# A nanobody against a CysS/YqeB C-terminal domain-containing protein

The target is a CysS/YqeB C-terminal domain-containing protein from *Akkermansia massiliensis*.

Target sequence: MRNSAQPPPEPGIFQPAWDSLNDDLNTPEALGHVFSAIRKADVPSLTPEEARRMRNAFHFILAAFGILLPEEEQAEAPEDVRTLAEQRWQARQNRDWAEADRLRAEVTALGWTIKDRKDGYDLARN

Starting nanobody, numbered sequentially along the chain: QVKLQESGGGLVQPGGSLRLSCASSVPVSSLDRVGWYRQAPGKQRELVAGITDKGSTHYADSVKGRFTISRDDAKNTVFLQMNSLTTEDTAVYYCNAEIYIDDILEEYWGQGTQVTVSS

Modelled complex:
């Protein structure tokens, strides 16, 4: 642990996000506050000191999210999308290409893109 | 980058035949799957036929027995032989190729070739 040589980082403009995390780990609300704070920041007009503080605060809140946000929450699609994508993968393995295409179209209509790998697939928001 | 160029489209009478070609900028033997798709006016694009790197073929029900997909590694080309054409086969036909690059499936499309079946 670092002693008093340097003050610990502060949430800064991300204080509402930090407060949300401390309030029963309200991760969706905390993320909303991070994006709101970024939109409100006037980054081009910051002094070098203000930019440094914002950068440190950003790293602080990202580290807190890294501990509190399981990877699945950042990349996880809704259950109905995940079910369709799995059915589509199985159709490809069974060489039912027409069914696979139909299911991909359904996934796309729900706002998600399937990205195939050799041994599986990933889902990304459109 | 894989580039695909379709050719062989045109105007044909019902009952006639056409042969579509899809030339590839990379060896077709390196592609994991090549497919022909078509899109008629006002309709969604649909799979017509496909061929895998192992030579297995598959066809839409609407074209089985009339269309034949084949691959010629020496010509670096995939063909779609279309026989017994009807007006329902009128569409833009697209060549599609799938290839794994670093375990990720990449998909490439040609610009398409028009097939019109009309009296």

Every structure here, and every judgment of whether a change strengthened, weakened or preserved binding, was computed rather than measured.

## Around the target's W97 and K118

The first trial was H58W, in the binder's CDR2, where the histidine hydrogen-bonded to the target's helical W97 and lay against it. The mutation raised the predicted affinity. The tryptophan gave up the hydrogen bond but covered both W97 and A98, and the binder's T52 also came into contact with W97. The broader ring probably buried more of this nonpolar patch, which would have repaid the lost bond. This design became the current lead.

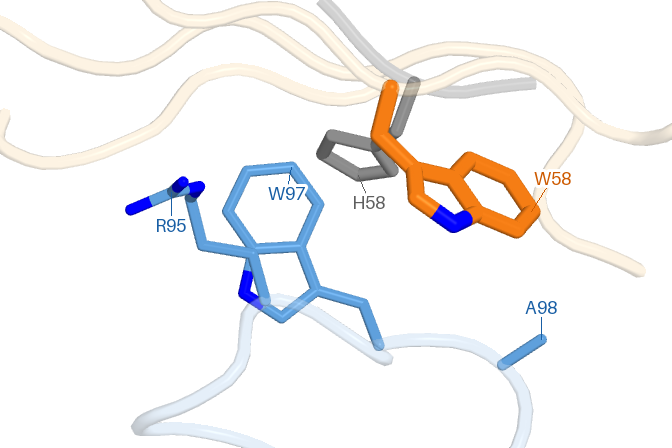
H58W near the target's R95, W97 and A98, with the old side chain in gray, the new one in orange and target residues in blue. In every panel, a dashed line is a polar contact in that particular model; the text follows the consensus of the predictions, so the two can differ.

Next came Y100W in CDR3, where the binder's tyrosine rested on the target's R117 and K118. With this mutation, the complex was predicted to form far less readily than with the current lead. No reliable pose emerged, so there were no new contacts to interpret. The larger ring may simply not have fitted, and the tyrosine stayed.

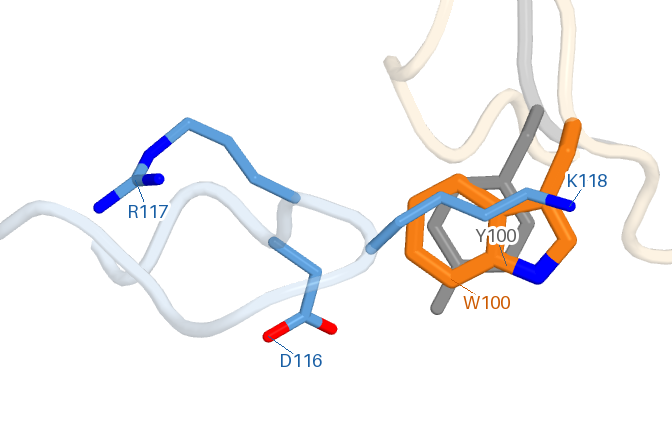
Y100W with the target's D116, R117 and K118.

R33F replaced a CDR1 arginine that leaned on the target's W97 while sitting close to the like-charged R92. Predicted binding was much lower, and the mutation was dropped. Again the binder could not be placed with confidence, which left the cause open. Arginine can lay its flat, charged end against a tryptophan ring, and that may have been worth more than relief from the repulsion.

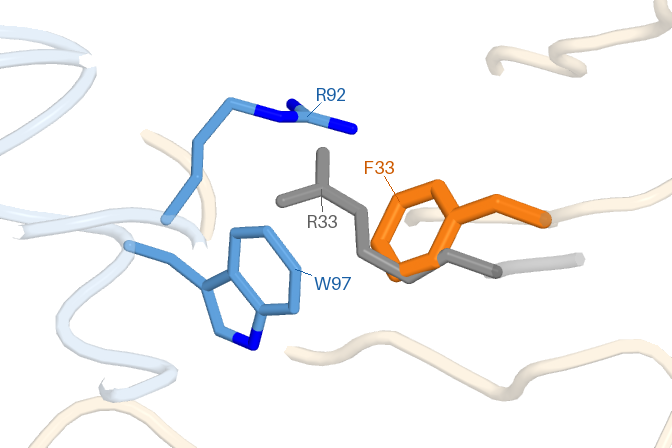
R33F with the target's R92 and W97.

## CDR2 and CDR3 against the target's loops

K54D reversed the charge of a CDR2 lysine that had no lasting contact with the target. The model marked it as probably tighter than the current lead. The aspartate formed a salt bridge with R95, in a target loop just before W97. The gain most likely came from putting a complementary charge where a positive one had been. The design carrying H58W/K54D became the current lead.

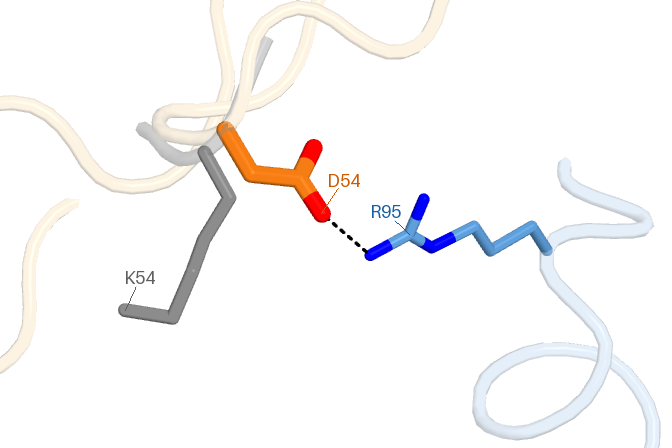
K54D with the target's R95.

D103N neutralized a CDR3 aspartate that shared a backbone hydrogen bond with the target's K118 and lay near the negative D119. It left the predicted affinity about unchanged. The asparagine kept the backbone pairing, removed the like-charge approach and added a hydrogen bond to the K118 backbone. These apparently counted for little, perhaps because water screened the charges here, and the aspartate was retained.

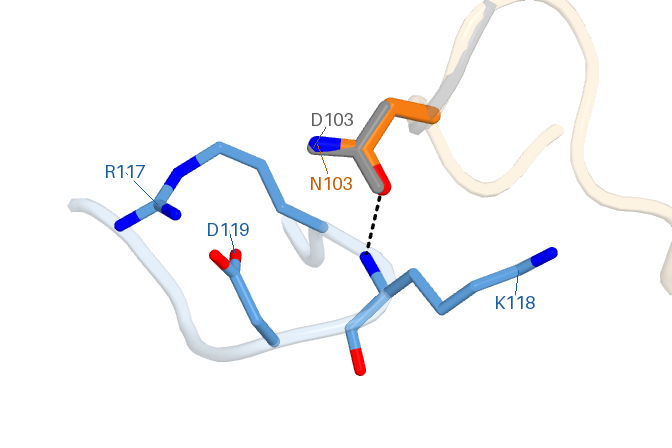
D103N with the target's R117, K118 and D119.

W58Y put a smaller aromatic in place of the binder tryptophan that spanned the target's W97 and A98. The modelled complex formed much less readily. The tyrosine touched only W97, and although the binder's framework L47 picked up A98, this evidently did not compensate. Like the original histidine, tyrosine seemed too small to cover the patch, so the tryptophan stayed.

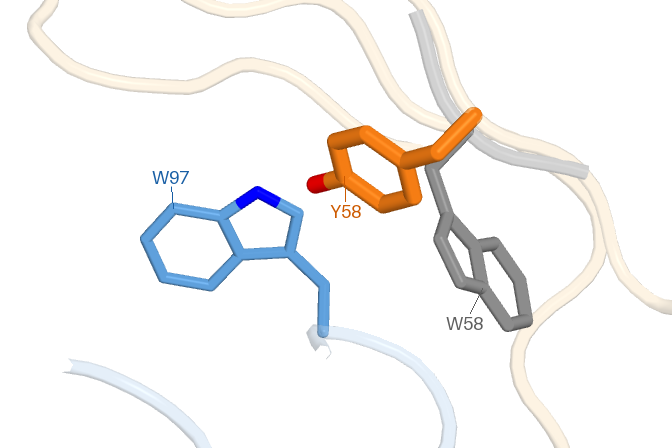
W58Y with the target's W97, the old binder laid onto the new pose.

D103E lengthened the binder's acidic side chain near the target's D119, at the residue whose backbone paired with K118. Predicted binding held roughly steady. The glutamate preserved the pairing and no longer sat close to D119, which again suggested that this repulsion cost little. The current lead was kept.

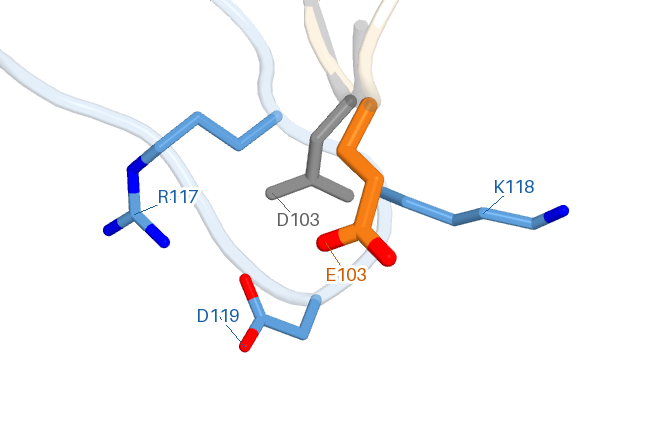
D103E with the target's R117, K118 and D119.

D54V exchanged the binder aspartate that bridged to the target's R95 for a small hydrophobic residue. It came out as probably looser than the current lead and was set aside. The valine found no stable partner. Since it was uncharged and still fell short, the benefit of K54D probably involved the salt bridge itself, beyond any effect of removing the lysine.

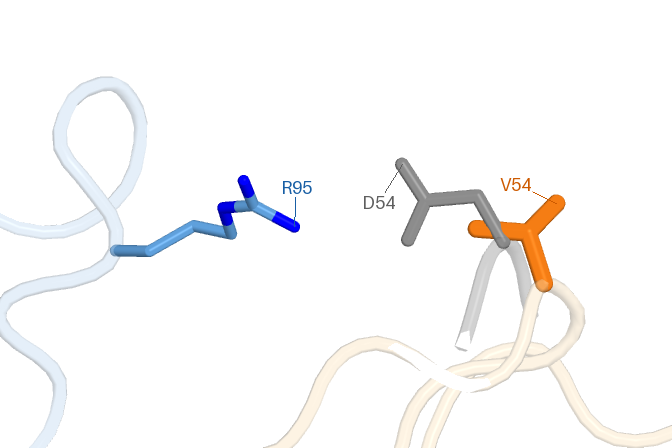
D54V with the target's R95.

## CDR1 and CDR2 beside the target's R95 and W97

D32F changed a CDR1 aspartate that made no consistent contact with the target. The computed affinity rose. The phenylalanine settled against the target's W97, while the binder's Y100 lost its contact with R117. Adding a nonpolar ring to the group around W97 plausibly outweighed that loss, and it did so with the neighboring R33 still in place. The design carrying D32F/K54D/H58W became the current lead.

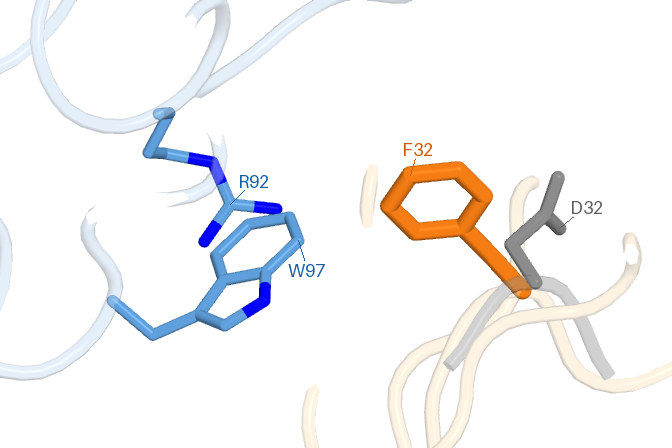
D32F with the target's R92 and W97.

D54Y offered an aromatic ring in place of the binder's salt bridge to the target's R95. The complex was expected to form less readily. Tyrosine can stack against arginine, but here it made no persistent contact. Together with the lysine and valine results, this pointed to a need for negative charge at position 54, and the aspartate remained.

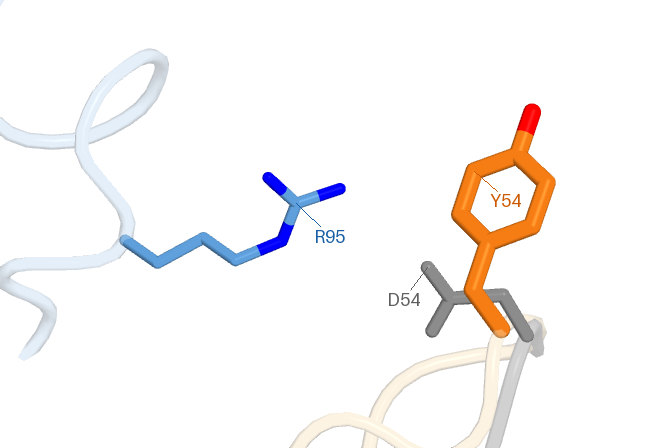
D54Y with the target's R95.

## CDR3 along the target's strand, and position 58

L105F altered a CDR3 leucine that lay against the target's strand residue D116 and hydrogen-bonded to it backbone to backbone. Modelled binding was far lower. The phenylalanine still touched D116, and the binder's Y100 regained R117, but the backbone bond to D116 vanished, as did the one from the binder's D103 to K118. The ring probably pushed CDR3 out of its close alignment with the strand. The leucine was kept.

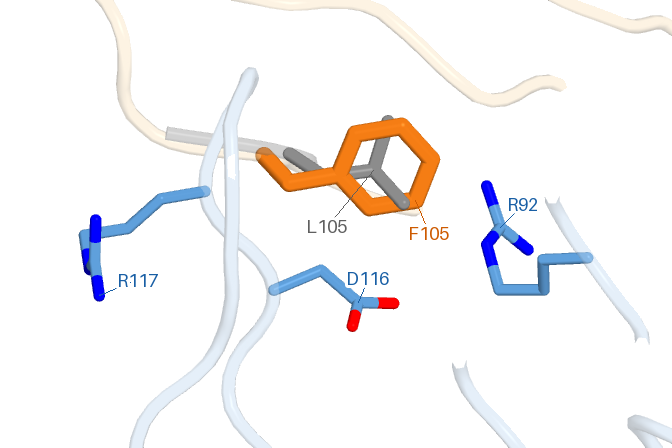
L105F with the target's R92, D116 and R117.

W58Y was then tried on the lead that now carried F32, with the binder's tryptophan still covering the target's W97 and A98. It was judged probably much looser than the current lead. The tyrosine again reached only W97, and this time the binder's S56 also lost its hydrogen bond to R95. The loss of A98 contact at position 58 was common to both backgrounds, making it the likelier explanation. The mutation was not adopted.

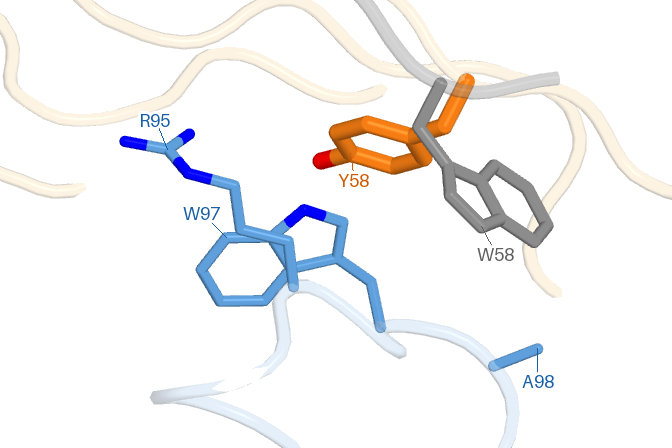
W58Y with the target's R95, W97 and A98.

Y100D put an acid in place of the binder tyrosine that now rested on the target's K118 alone. It sharply lowered the predicted affinity. The aspartate did form a salt bridge with K118, and the binder's S56 and L105 gained packing against R95 and R117, respectively. However, the binder's F32 came away from W97, and its E98 ended up near the target's like-charged D116. The salt bridge apparently could not make up for the missing ring and the accompanying shifts, so the current lead stood.

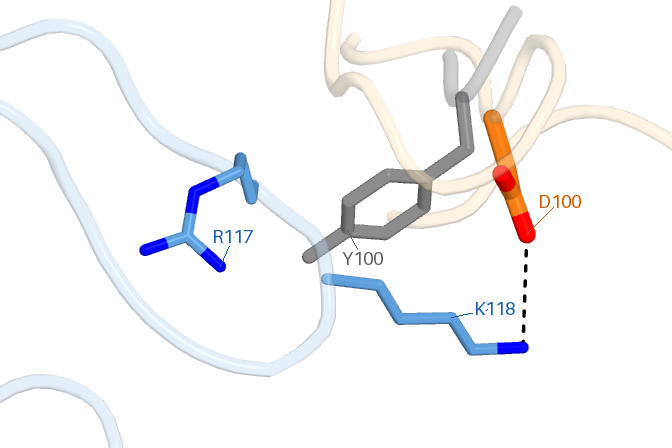
Y100D with the target's R117 and K118.

Y100F removed only the hydroxyl from the same tyrosine lying on the target's K118. The complex was predicted to form about as readily as before. The phenylalanine lay against both R117 and K118, so the hydroxyl appeared dispensable. Given the tryptophan and aspartate results, what seemed to matter was a ring of this size against the long basic side chains. With no clear gain, the tyrosine stayed.

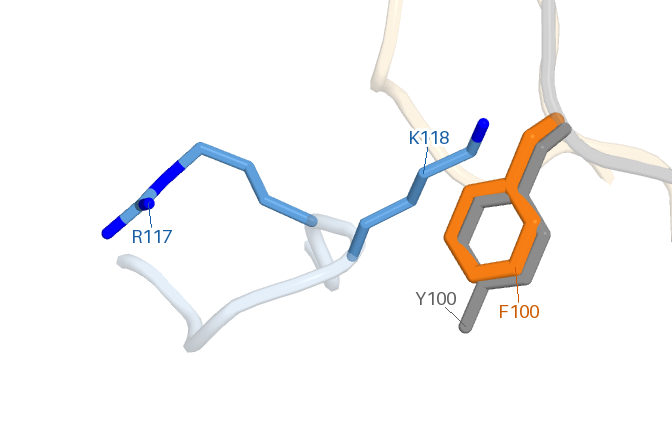
Y100F with the target's R117 and K118.

L105Y returned to the binder leucine that contacted the target's D116 and paired with its backbone. Computed binding was much lower, and the mutation was discarded. The tyrosine kept that backbone bond and reached across D116, R117 and K118, but the binder's D103 lost its backbone bond to K118, and its E98 moved near D116. Both aromatics tried at position 105 thus broke the pairing with K118, suggesting that extra bulk distorted CDR3 even when it touched more of the target.

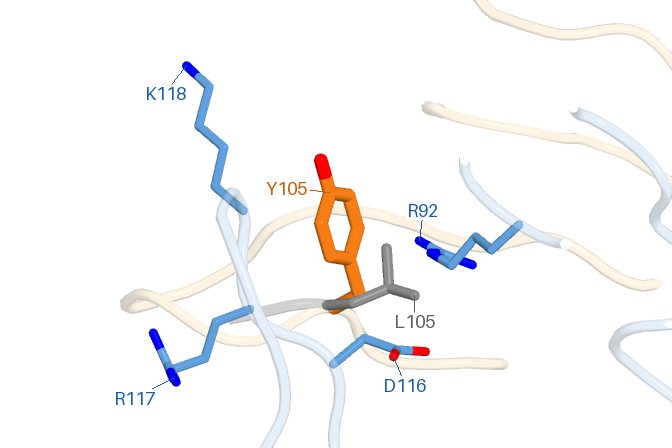
L105Y with the target's R92, D116, R117 and K118.

D103S shortened and neutralized the binder residue whose backbone was bonded to the target's K118. In the prediction it was probably indistinguishable from the current lead. The serine held the same bond, as asparagine and glutamate had, so this position seemed to work mainly through its main chain. The aspartate was left in place.

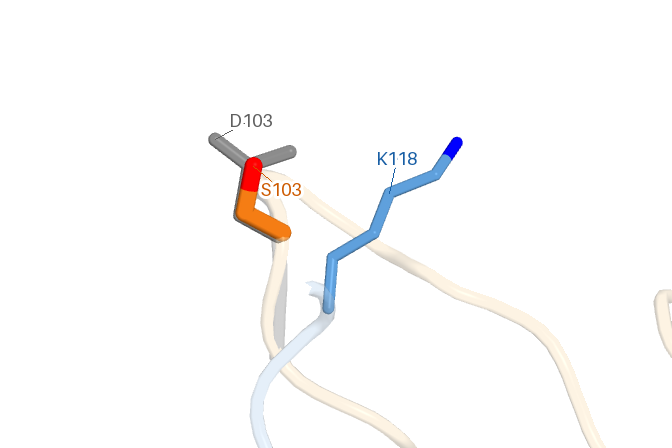
D103S with the target's K118.

## The complex as a whole

The best design carried D32F/K54D/H58W. It was predicted to bind far better than the starting nanobody, and its interface was modelled with confidence.

Final sequence: QVKLQESGGGLVQPGGSLRLSCASSVPVSSLFRVGWYRQAPGKQRELVAGITDDGSTWYADSVKGRFTISRDDAKNTVFLQMNSLTTEDTAVYYCNAEIYIDDILEEYWGQGTQVTVSS

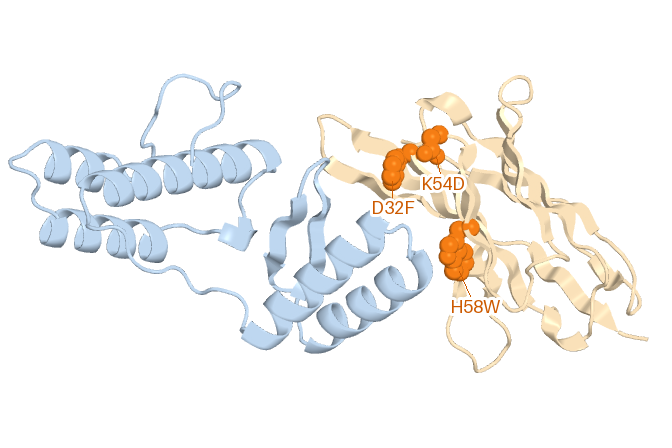
The whole final complex, with the target in pale blue, the binder in pale orange and the side chains that differ from the start as orange spheres.

## What this target wants from a binder

The predictions favor close packing around the target's W97, supplied here by the binder's F32, R33, L47, T52 and W58. Position 58 did best as tryptophan, which also covered A98, and position 32 did better as phenylalanine than as aspartate. Aromatics were not favored everywhere around this ring, since phenylalanine in place of R33 was predicted to be very costly.

Beside that patch, the models favor aspartate at binder position 54 to pair with the target's R95, which also hydrogen-bonded to the binder's S56. Lysine, valine and tyrosine all fared worse at 54. The binder's E98 and E107 formed salt bridges with the target's R92 and R104, respectively, and its framework Y37 hydrogen-bonded to D101. These contacts were present in both the starting and final designs, but their individual value was not tested.

Along the target's D116 to K118, the predictions favor preserving the backbone pairing made by binder positions 103 and 105, with I104 resting on R117 between them. Position 103 accepted every polar side chain tried, whereas 105 preferred leucine to phenylalanine or tyrosine. Position 100 suited tyrosine or phenylalanine, but neither tryptophan nor aspartate. On this stretch, the models argue against adding bulk that disturbs the backbone pairing, or giving up the ring at 100 for a salt bridge.